# Designing a minibinder against an archaeal ArsR-type protein

The target was the HTH arsR-type domain-containing protein from a Thermoprotei archaeon.

Target sequence: MKEVERDWEMEEEEWEEPELEEEERELVTDADVLAAEALTNRRLLTLLLMLASGPKYASSIAEVIPHSTAHRLLRKLEEFGVVASYKGVDGRRRYYKLTERGEAVLNNVTRVLRNYVAKLFRKYGKRVSSGYILEPGLLKKAVEEQLGVPLSLIVGFLGLSVYKYYGEEVYLLEER

Starting binder: QVKLSDILDVDVSTPEGQREFRRLVREAIRDGDMSPEQKASLRRALRAAKTDKEYRLPVAEFLFDYFASQ

This is the structural model for those sequences.
Amino acid sequence: MKEVERDWEMEEEEWEEPELEEEERELVTDADVLAAEALTNRRLLTLLLMLASGPKYASSIAEVIPHSTAHRLLRKLEEFGVVASYKGVDGRRRYYKLTERGEAVLNNVTRVLRNYVAKLFRKYGKRVSSGYILEPGLLKKAVEEQLGVPLSLIVGFLGLSVYKYYGEEVYLLEER
Amino acid sequence: QVKLSDILDVDVSTPEGQREFRRLVREAIRDGDMSPEQKASLRRALRAAKTDKEYRLPVAEFLFDYFASQ
């Protein structure tokens, strides 16, 4: 009866259509799909943001991401042609570097992260004539609470600068 | 309350992770301060993503927009 199937089945109908069967075996094949996975997996996002700042040894990545997770993600990214590994100058360690395909994945990640940060400035920041300013501590709390990623990686990735405003250090988002 | 970091913690490369991702998103709709218009937009994006993998990016963009507004 319709009455018995009310809220639960309406919500189930909206959410539980069998997307799983169509996608259980095919996870990611192109840059847009991989960018979406990075945006919904904080460890993959962290890894890509670290690599966006330049090549990294696996040991450096393992200082931020659990070792087994870092190994698994790097292998996956290598299989998809997003990163490549090389022997380091000491001949013992391998380092990882984004490929051209990896940079293409980051294009979509960059756009989404810039918009996200801009909304944080509008929400938590103070309007000034050139845009919005936001205290570094407030930005850190908001980003790390919601994303679970070190703010320094976001700041570095987006190229945000610290400015002085009435004697205090702030980040500035320029807008009309 | 479901946080964006909870959703980002999910490994969507596995079928189990995809199920958990969808569960967390559904829970966020129920627990959050999402407007009827936002709910309708998210439902449309999720339906599109079921048939075309490139539509997963719009879902991610929606989630980032939503949580930035919370």
């Amino acid at each position: 009866m319709k009455e018995v199937e009310r809220d639960w089945e309406m919500e189930e109908e909206e959410w539980e259509e069998p997307e799983l069967e169509e996608e259980e075996r095919e996870l990611v094949t192109d840059a847009d799909v991989l960018a979406a996975e990075a945006l919904t997996n904080r460890r993959l996002l962290t890894l890509l943001l670290m690599l966006a700042s330049g090549p990294k040894y696996a040991s450096s990545i393992a200082e931020v991401i659990p070792h087994s997770t870092a190994h698994r993600l790097l292998r996956k990214l290598e299989e998809f042609g997003v990163v490549a590994s090389y022997k380091g100058v000491d001949g013992r360690r391998r380092y990882y570097k984004l490929t051209e395909r990896g940079e293409a994945v980051l294009n979509n990640v960059t756009r989404v992260l810039r918009n996200y940060v801009a909304k944080l400035f509008r929400k938590y920041g103070k309007r000034v004539s050139s845009g919005y300013i936001l205290e570094p501590g407030l930005l850190k709390k908001a980003v790390e609470e919601q994303l679970g990623v070190p703010l320094s990686l976001i700041v570095g990735f987006l190229g945000l600068s610290v400015y002085k405003y009435y004697g205090e250090e702030v980040y500035l988002l320029e807008e009309r | 309350q479901v946080k964006l970091s909870d959703i980002l913690d999910v490994d969507v490369s596995t079928p189990e992770g995809q199920r958990e991702f969808r569960r967390l998103v559904r829970e966020a709709i129920r627990d959050g301060d999402m407007s009827p218009e936002q709910k309708a937009s998210l439902r449309r994006a999720l339906r599109a993503a079921k048939t075309d993998k490139e539509y997963r990016l719009p879902v991610a963009e929606f989630l980032f927009d939503y949580f930035a507004s919370q």

All structures and effects on binding described here were predicted by computer rather than measured.

## Binder helices 1 and 4

Trial 1, Leu8Met + Asp33Asn, ranked far higher than the start and became the reference, the design on which further changes were built and judged. In binder helix 1, Leu8 had rested against target Thr40 and Leu147. Met8 left Thr40 but kept Leu147 and a backbone hydrogen bond to target Arg42, while adding packing against Leu39, Arg42 and Leu45 as the binder shifted. Loop position 33 made no lasting contact in either form, so methionine's longer, flexible side chain was the likelier cause.

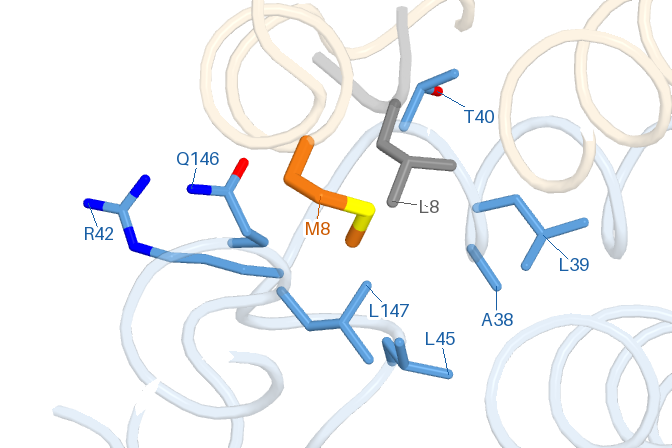
Leu8Met, with the old side chain gray, the new one orange and target residues, including Leu39, Arg42, Leu45 and Leu147, blue. Dashes in these pictures mark polar contacts in a single prediction; the text goes by what most predictions agree on, which may be fewer bonds.

With Leu42Phe + Ala68Gly in trial 2, computed binding went down sharply. Ala68, in binder helix 4, had sat against target Tyr116 and Lys119, which glycine only grazed. Removing the methyl group may have cost both packing and helix stability. Binder position 42, in helix 3, had no steady contact before or after, though phenylalanine could have disturbed the fold.

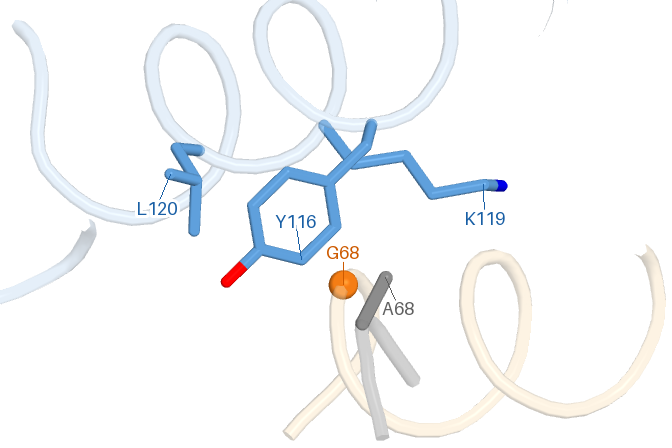
Ala68Gly beside target Tyr116, Lys119 and Leu120.

Trial 3, Asp9Gln + Lys39Ala, came out behind the reference in the prediction. Asp9 of binder helix 1 had formed a salt bridge with target Arg42, whereas neutral glutamine scarcely met it. Neither residue at binder position 39, in helix 3, engaged the target, which pointed to the lost charge pair.

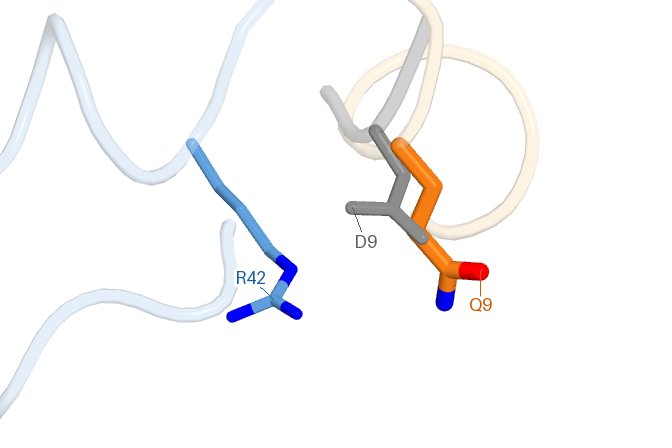
Asp9Gln near target Arg42, with the old binder overlaid on the new pose.

Asp65Pro + Ala68Val, in trial 4, was computed to be strongly unfavorable. In binder helix 4, Asp65 had made a salt bridge with target Lys119, next to the packing of Ala68. The variant could not be placed reliably, so its contacts were unknown. Proline interrupts helical hydrogen bonding and branched valine suits helices less than alanine, so either could have been responsible.

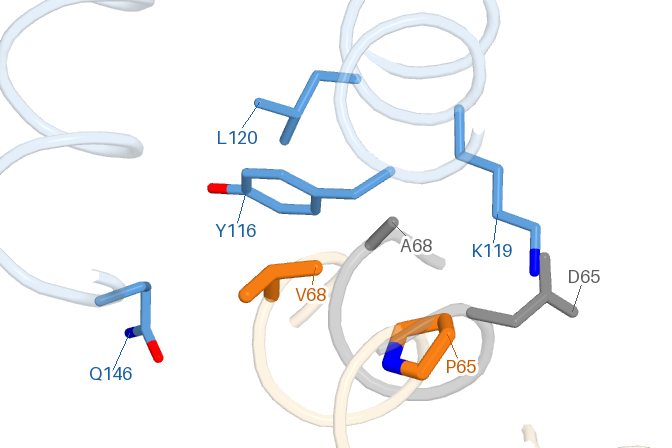
Asp65Pro + Ala68Val with target Tyr116, Lys119, Leu120 and Gln146.

In trial 5, Ser5Gly + Ala68Lys was predicted to bind far worse, and no dependable arrangement emerged. Binder Ser5 had hydrogen-bonded to target Gln146, and glycine may have loosened helix 1 there. Lysine at binder position 68 would also have brought bulk and a like charge toward target Lys119.

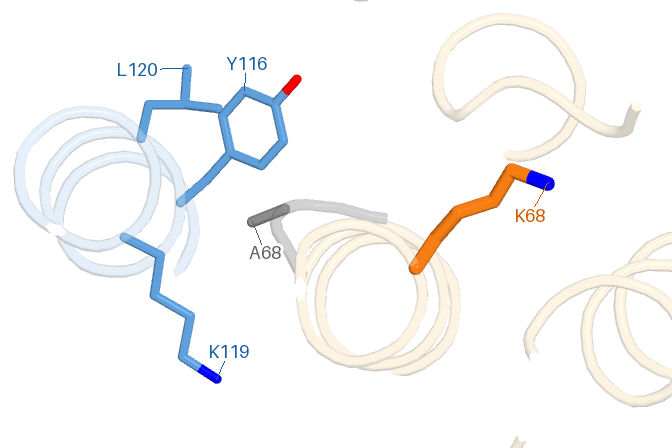
Ala68Lys near target Tyr116, Lys119 and Leu120, with the variant overlaid on the earlier pose.

## Binder helix 3 and the target's acidic stretch

Trial 6, Lys50Phe + Asp65Glu, ranked lower than the reference. Position 50 in binder helix 3 merely brushed the target, at Glu19 and Leu20 before and Glu17 afterward. Binder Glu65 still lay against target Lys119 but lacked the salt bridge, suggesting that the acid's length mattered as well as its charge.

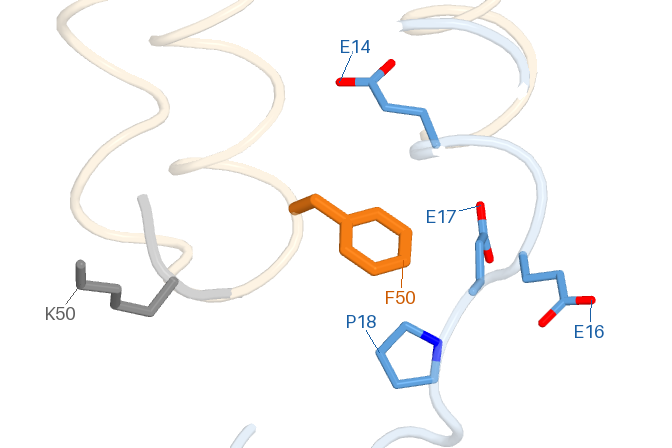
Lys50Phe near target Glu14, Glu16, Glu17 and Pro18, with the old binder overlaid on the new pose.

Computed binding went down with Arg43Glu + Tyr55Leu in trial 7. Binder position 43, in helix 3, traded a glancing contact with target Glu14 for one with Trp8. Leu55, in binder helix 4, gained packing against target Thr40, but the binder moved, and its Met8, Val12 and Ser13 parted from target Leu45, Thr40 and Glu37, respectively. Those losses may have outweighed the gain.

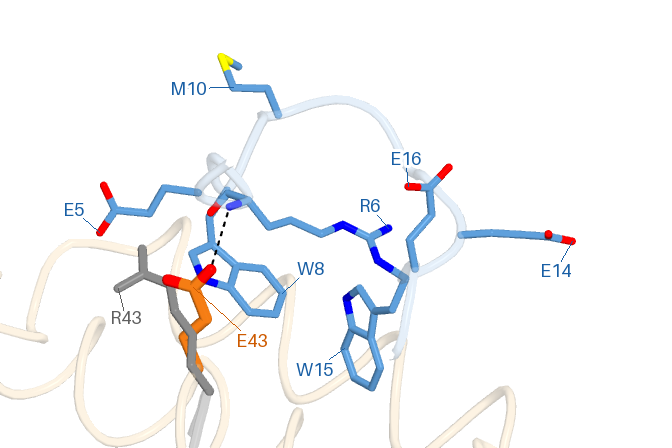
Arg43Glu among target residues including Trp8, Glu14 and Trp15.

## The hydrophobic center and its charged rim

Trial 8, Met8Ala + Glu61Asp, came out far behind in the prediction. Binder Met8 had nestled among the target's leucines, while Glu61 in helix 4 had paired with target Arg111 and touched Val112. Both replacements were shorter and perhaps could not reach these partners, but the modelled complex was too uncertain to tell.

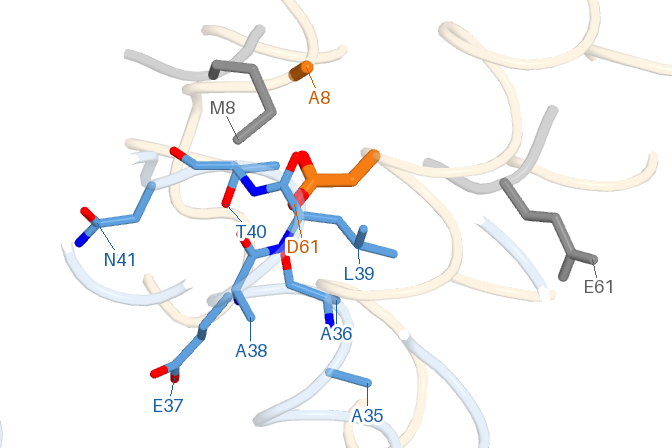
Met8Ala + Glu61Asp overlaid on the earlier pose, with target residues Ala35 through Asn41.

Phe21Ser + Glu61Phe ranked far lower in trial 9 and yielded no trustworthy placement. Phe21, in binder helix 2, had leaned on target Thr40. Serine removed that aromatic surface, while phenylalanine at binder position 61 could not form a salt bridge with target Arg111. Either loss might have explained the result.

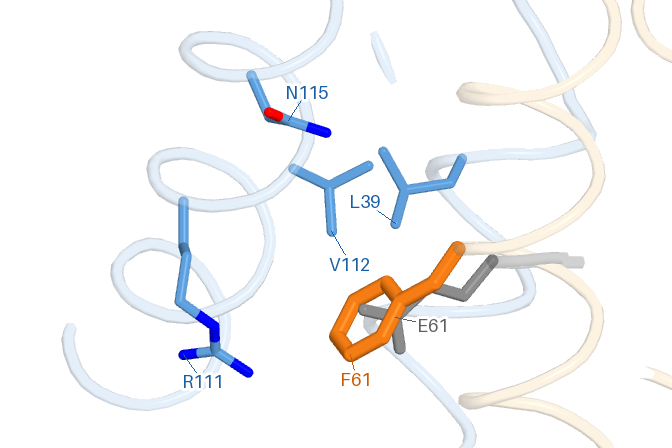
Glu61Phe beside target Leu39, Arg111, Val112 and Asn115.

In trial 10, Asp9Trp + Arg26Lys was predicted to bind worse. Binder Trp9 spread across target Arg42, Glu145 and Gly148 at the expense of the salt bridge, and Lys26 in helix 2 only skimmed target Glu12. Together with the glutamine variant, this suggested that a negative charge facing Arg42 was worth more than added surface.

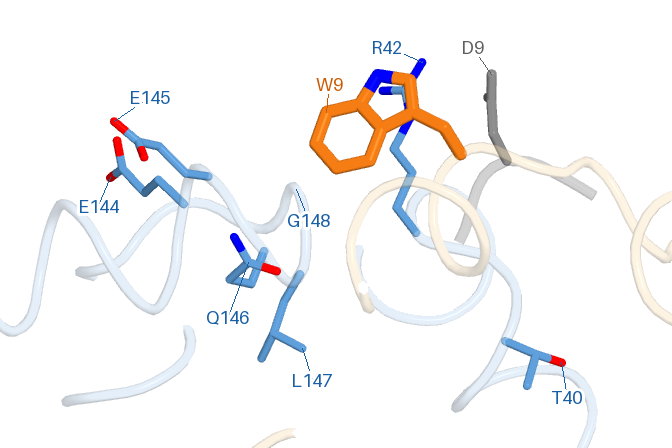
Asp9Trp with target residues including Arg42, Glu145 and Gly148.

Trial 11, Arg22Tyr + Phe64Val, was computed to be highly unfavorable. Phe64 of binder helix 4 had covered target Leu39, Val112, Leu113, Tyr116 and Leu147, whereas Arg22 in helix 2 had no stable target partner. The variant's position was uncertain, but valine was probably too small for this broad nonpolar patch.

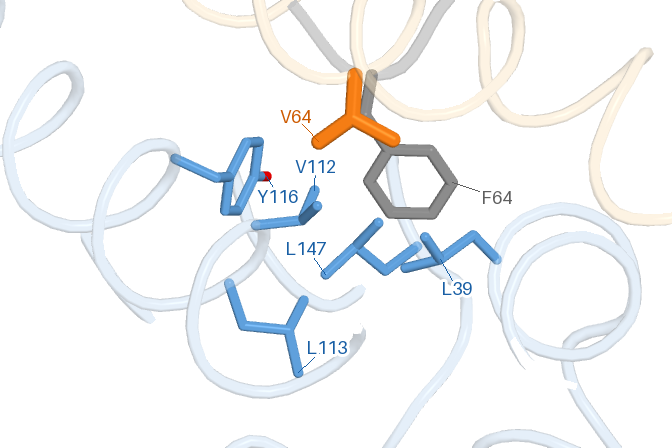
Phe64Val facing target Leu39, Val112, Leu113, Tyr116 and Leu147.

## Binder helix 1 and the adjoining loop

Ser5Asn + Asp52Lys, in trial 12, ranked about level with the reference and was not kept. Binder Asn5 preserved serine's contacts with target Gln146 and added hydrogen bonding to Arg42, while loop position 52 stayed unengaged. The new bonds may have brought little because exposed polar groups already bond to water.

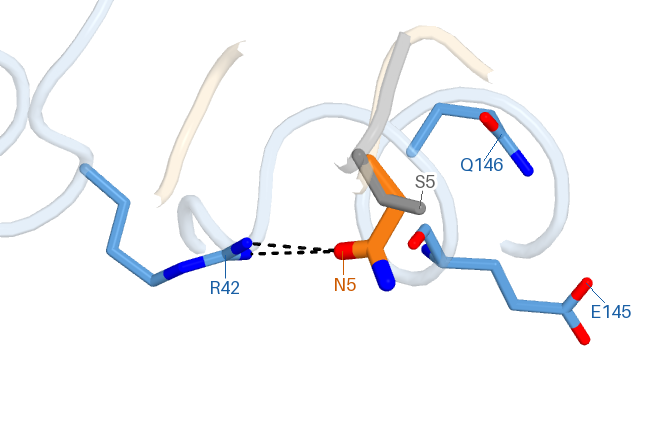
Ser5Asn beside target Arg42, Glu145 and Gln146.

In trial 13, Asp11Val + Phe67Met sent computed binding steeply down. In the binder loop, Asp11 had hardly touched target Thr40 and Asn41, and Val11 gained a backbone hydrogen bond to Thr40. In binder helix 4, Met67 lost phenylalanine's faint contact with target Tyr116. The binder shifted, but these contacts did not explain so large a drop.

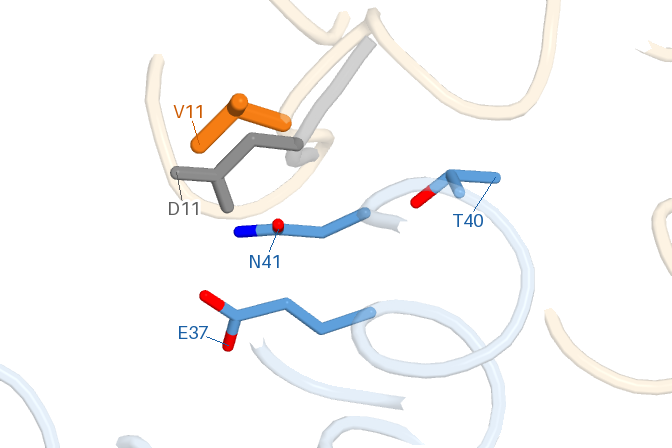
Asp11Val near target Glu37, Thr40 and Asn41, with the old binder overlaid on the new pose.

Trial 14, Leu4Gln + Glu61Asn, came out behind in the prediction. Gln4 in binder helix 1 retained leucine's packing against target Tyr116, Gln146 and Leu147 and hydrogen-bonded to Tyr116. Binder Asn61 still met target Val112 but lost the salt bridge to Arg111. A need for glutamate's charge and reach would fit all the replacements at position 61, although none was tested alone.

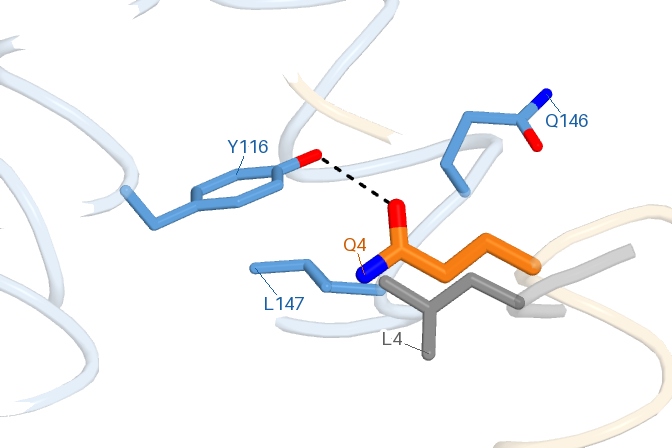
Leu4Gln with target Tyr116, Gln146 and Leu147.

Val12Ile + Arg22Ala, in trial 15, was predicted to bind better and became the reference. Binder loop residue Val12 had contacted target Glu37 and Thr40, and isoleucine, one carbon larger, also reached Ala36. Binder position 22 had no steady contact in either form, so the extra packing was a plausible, though unisolated, cause.

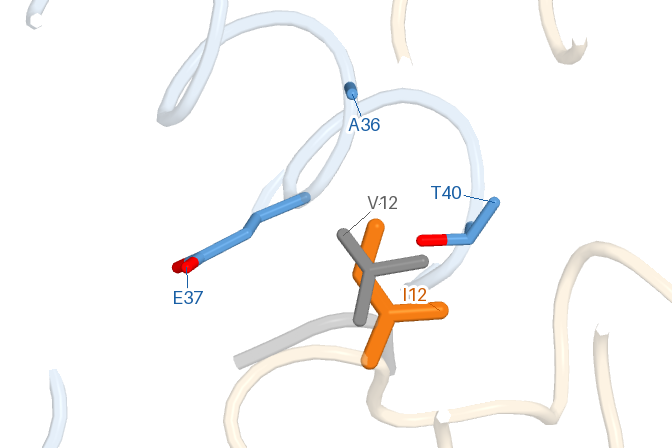
Val12Ile against target Ala36, Glu37 and Thr40.

## The interface as a whole

The best design carried Leu8Met + Val12Ile + Arg22Ala + Asp33Asn and ranked far higher than the start, with a confidently predicted interface.

Final binder: QVKLSDIMDVDISTPEGQREFARLVREAIRDGNMSPEQKASLRRALRAAKTDKEYRLPVAEFLFDYFASQ

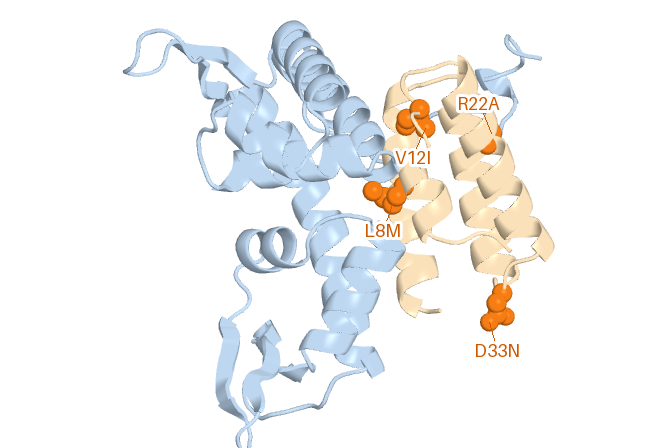
The final complex, with the target pale blue, the binder pale orange and side chains that differ from the start as orange spheres.

The predictions favored a nonpolar center on the binder: flexible Met8 reaching target Leu39, Leu45 and Leu147, aromatic Phe64 covering target Leu39, Val112 and Tyr116, and Ile12 along target Ala36, Glu37 and Thr40. Binder Leu4, Phe21 and the untested Leu57 supplied further packing. Around this center, they favored the binder acids Asp9, Glu61 and Asp65, paired respectively with target Arg42, Arg111 and Lys119, and a small, helix-friendly alanine at position 68.

They disfavored shrinking the central hydrophobic residues, neutralizing or resizing those acids, and putting glycine or proline into the contacting helices. Because every change had a partner, these preferences remained inferences, but designs that gave up an existing salt bridge ranked lower even when they gained other contacts.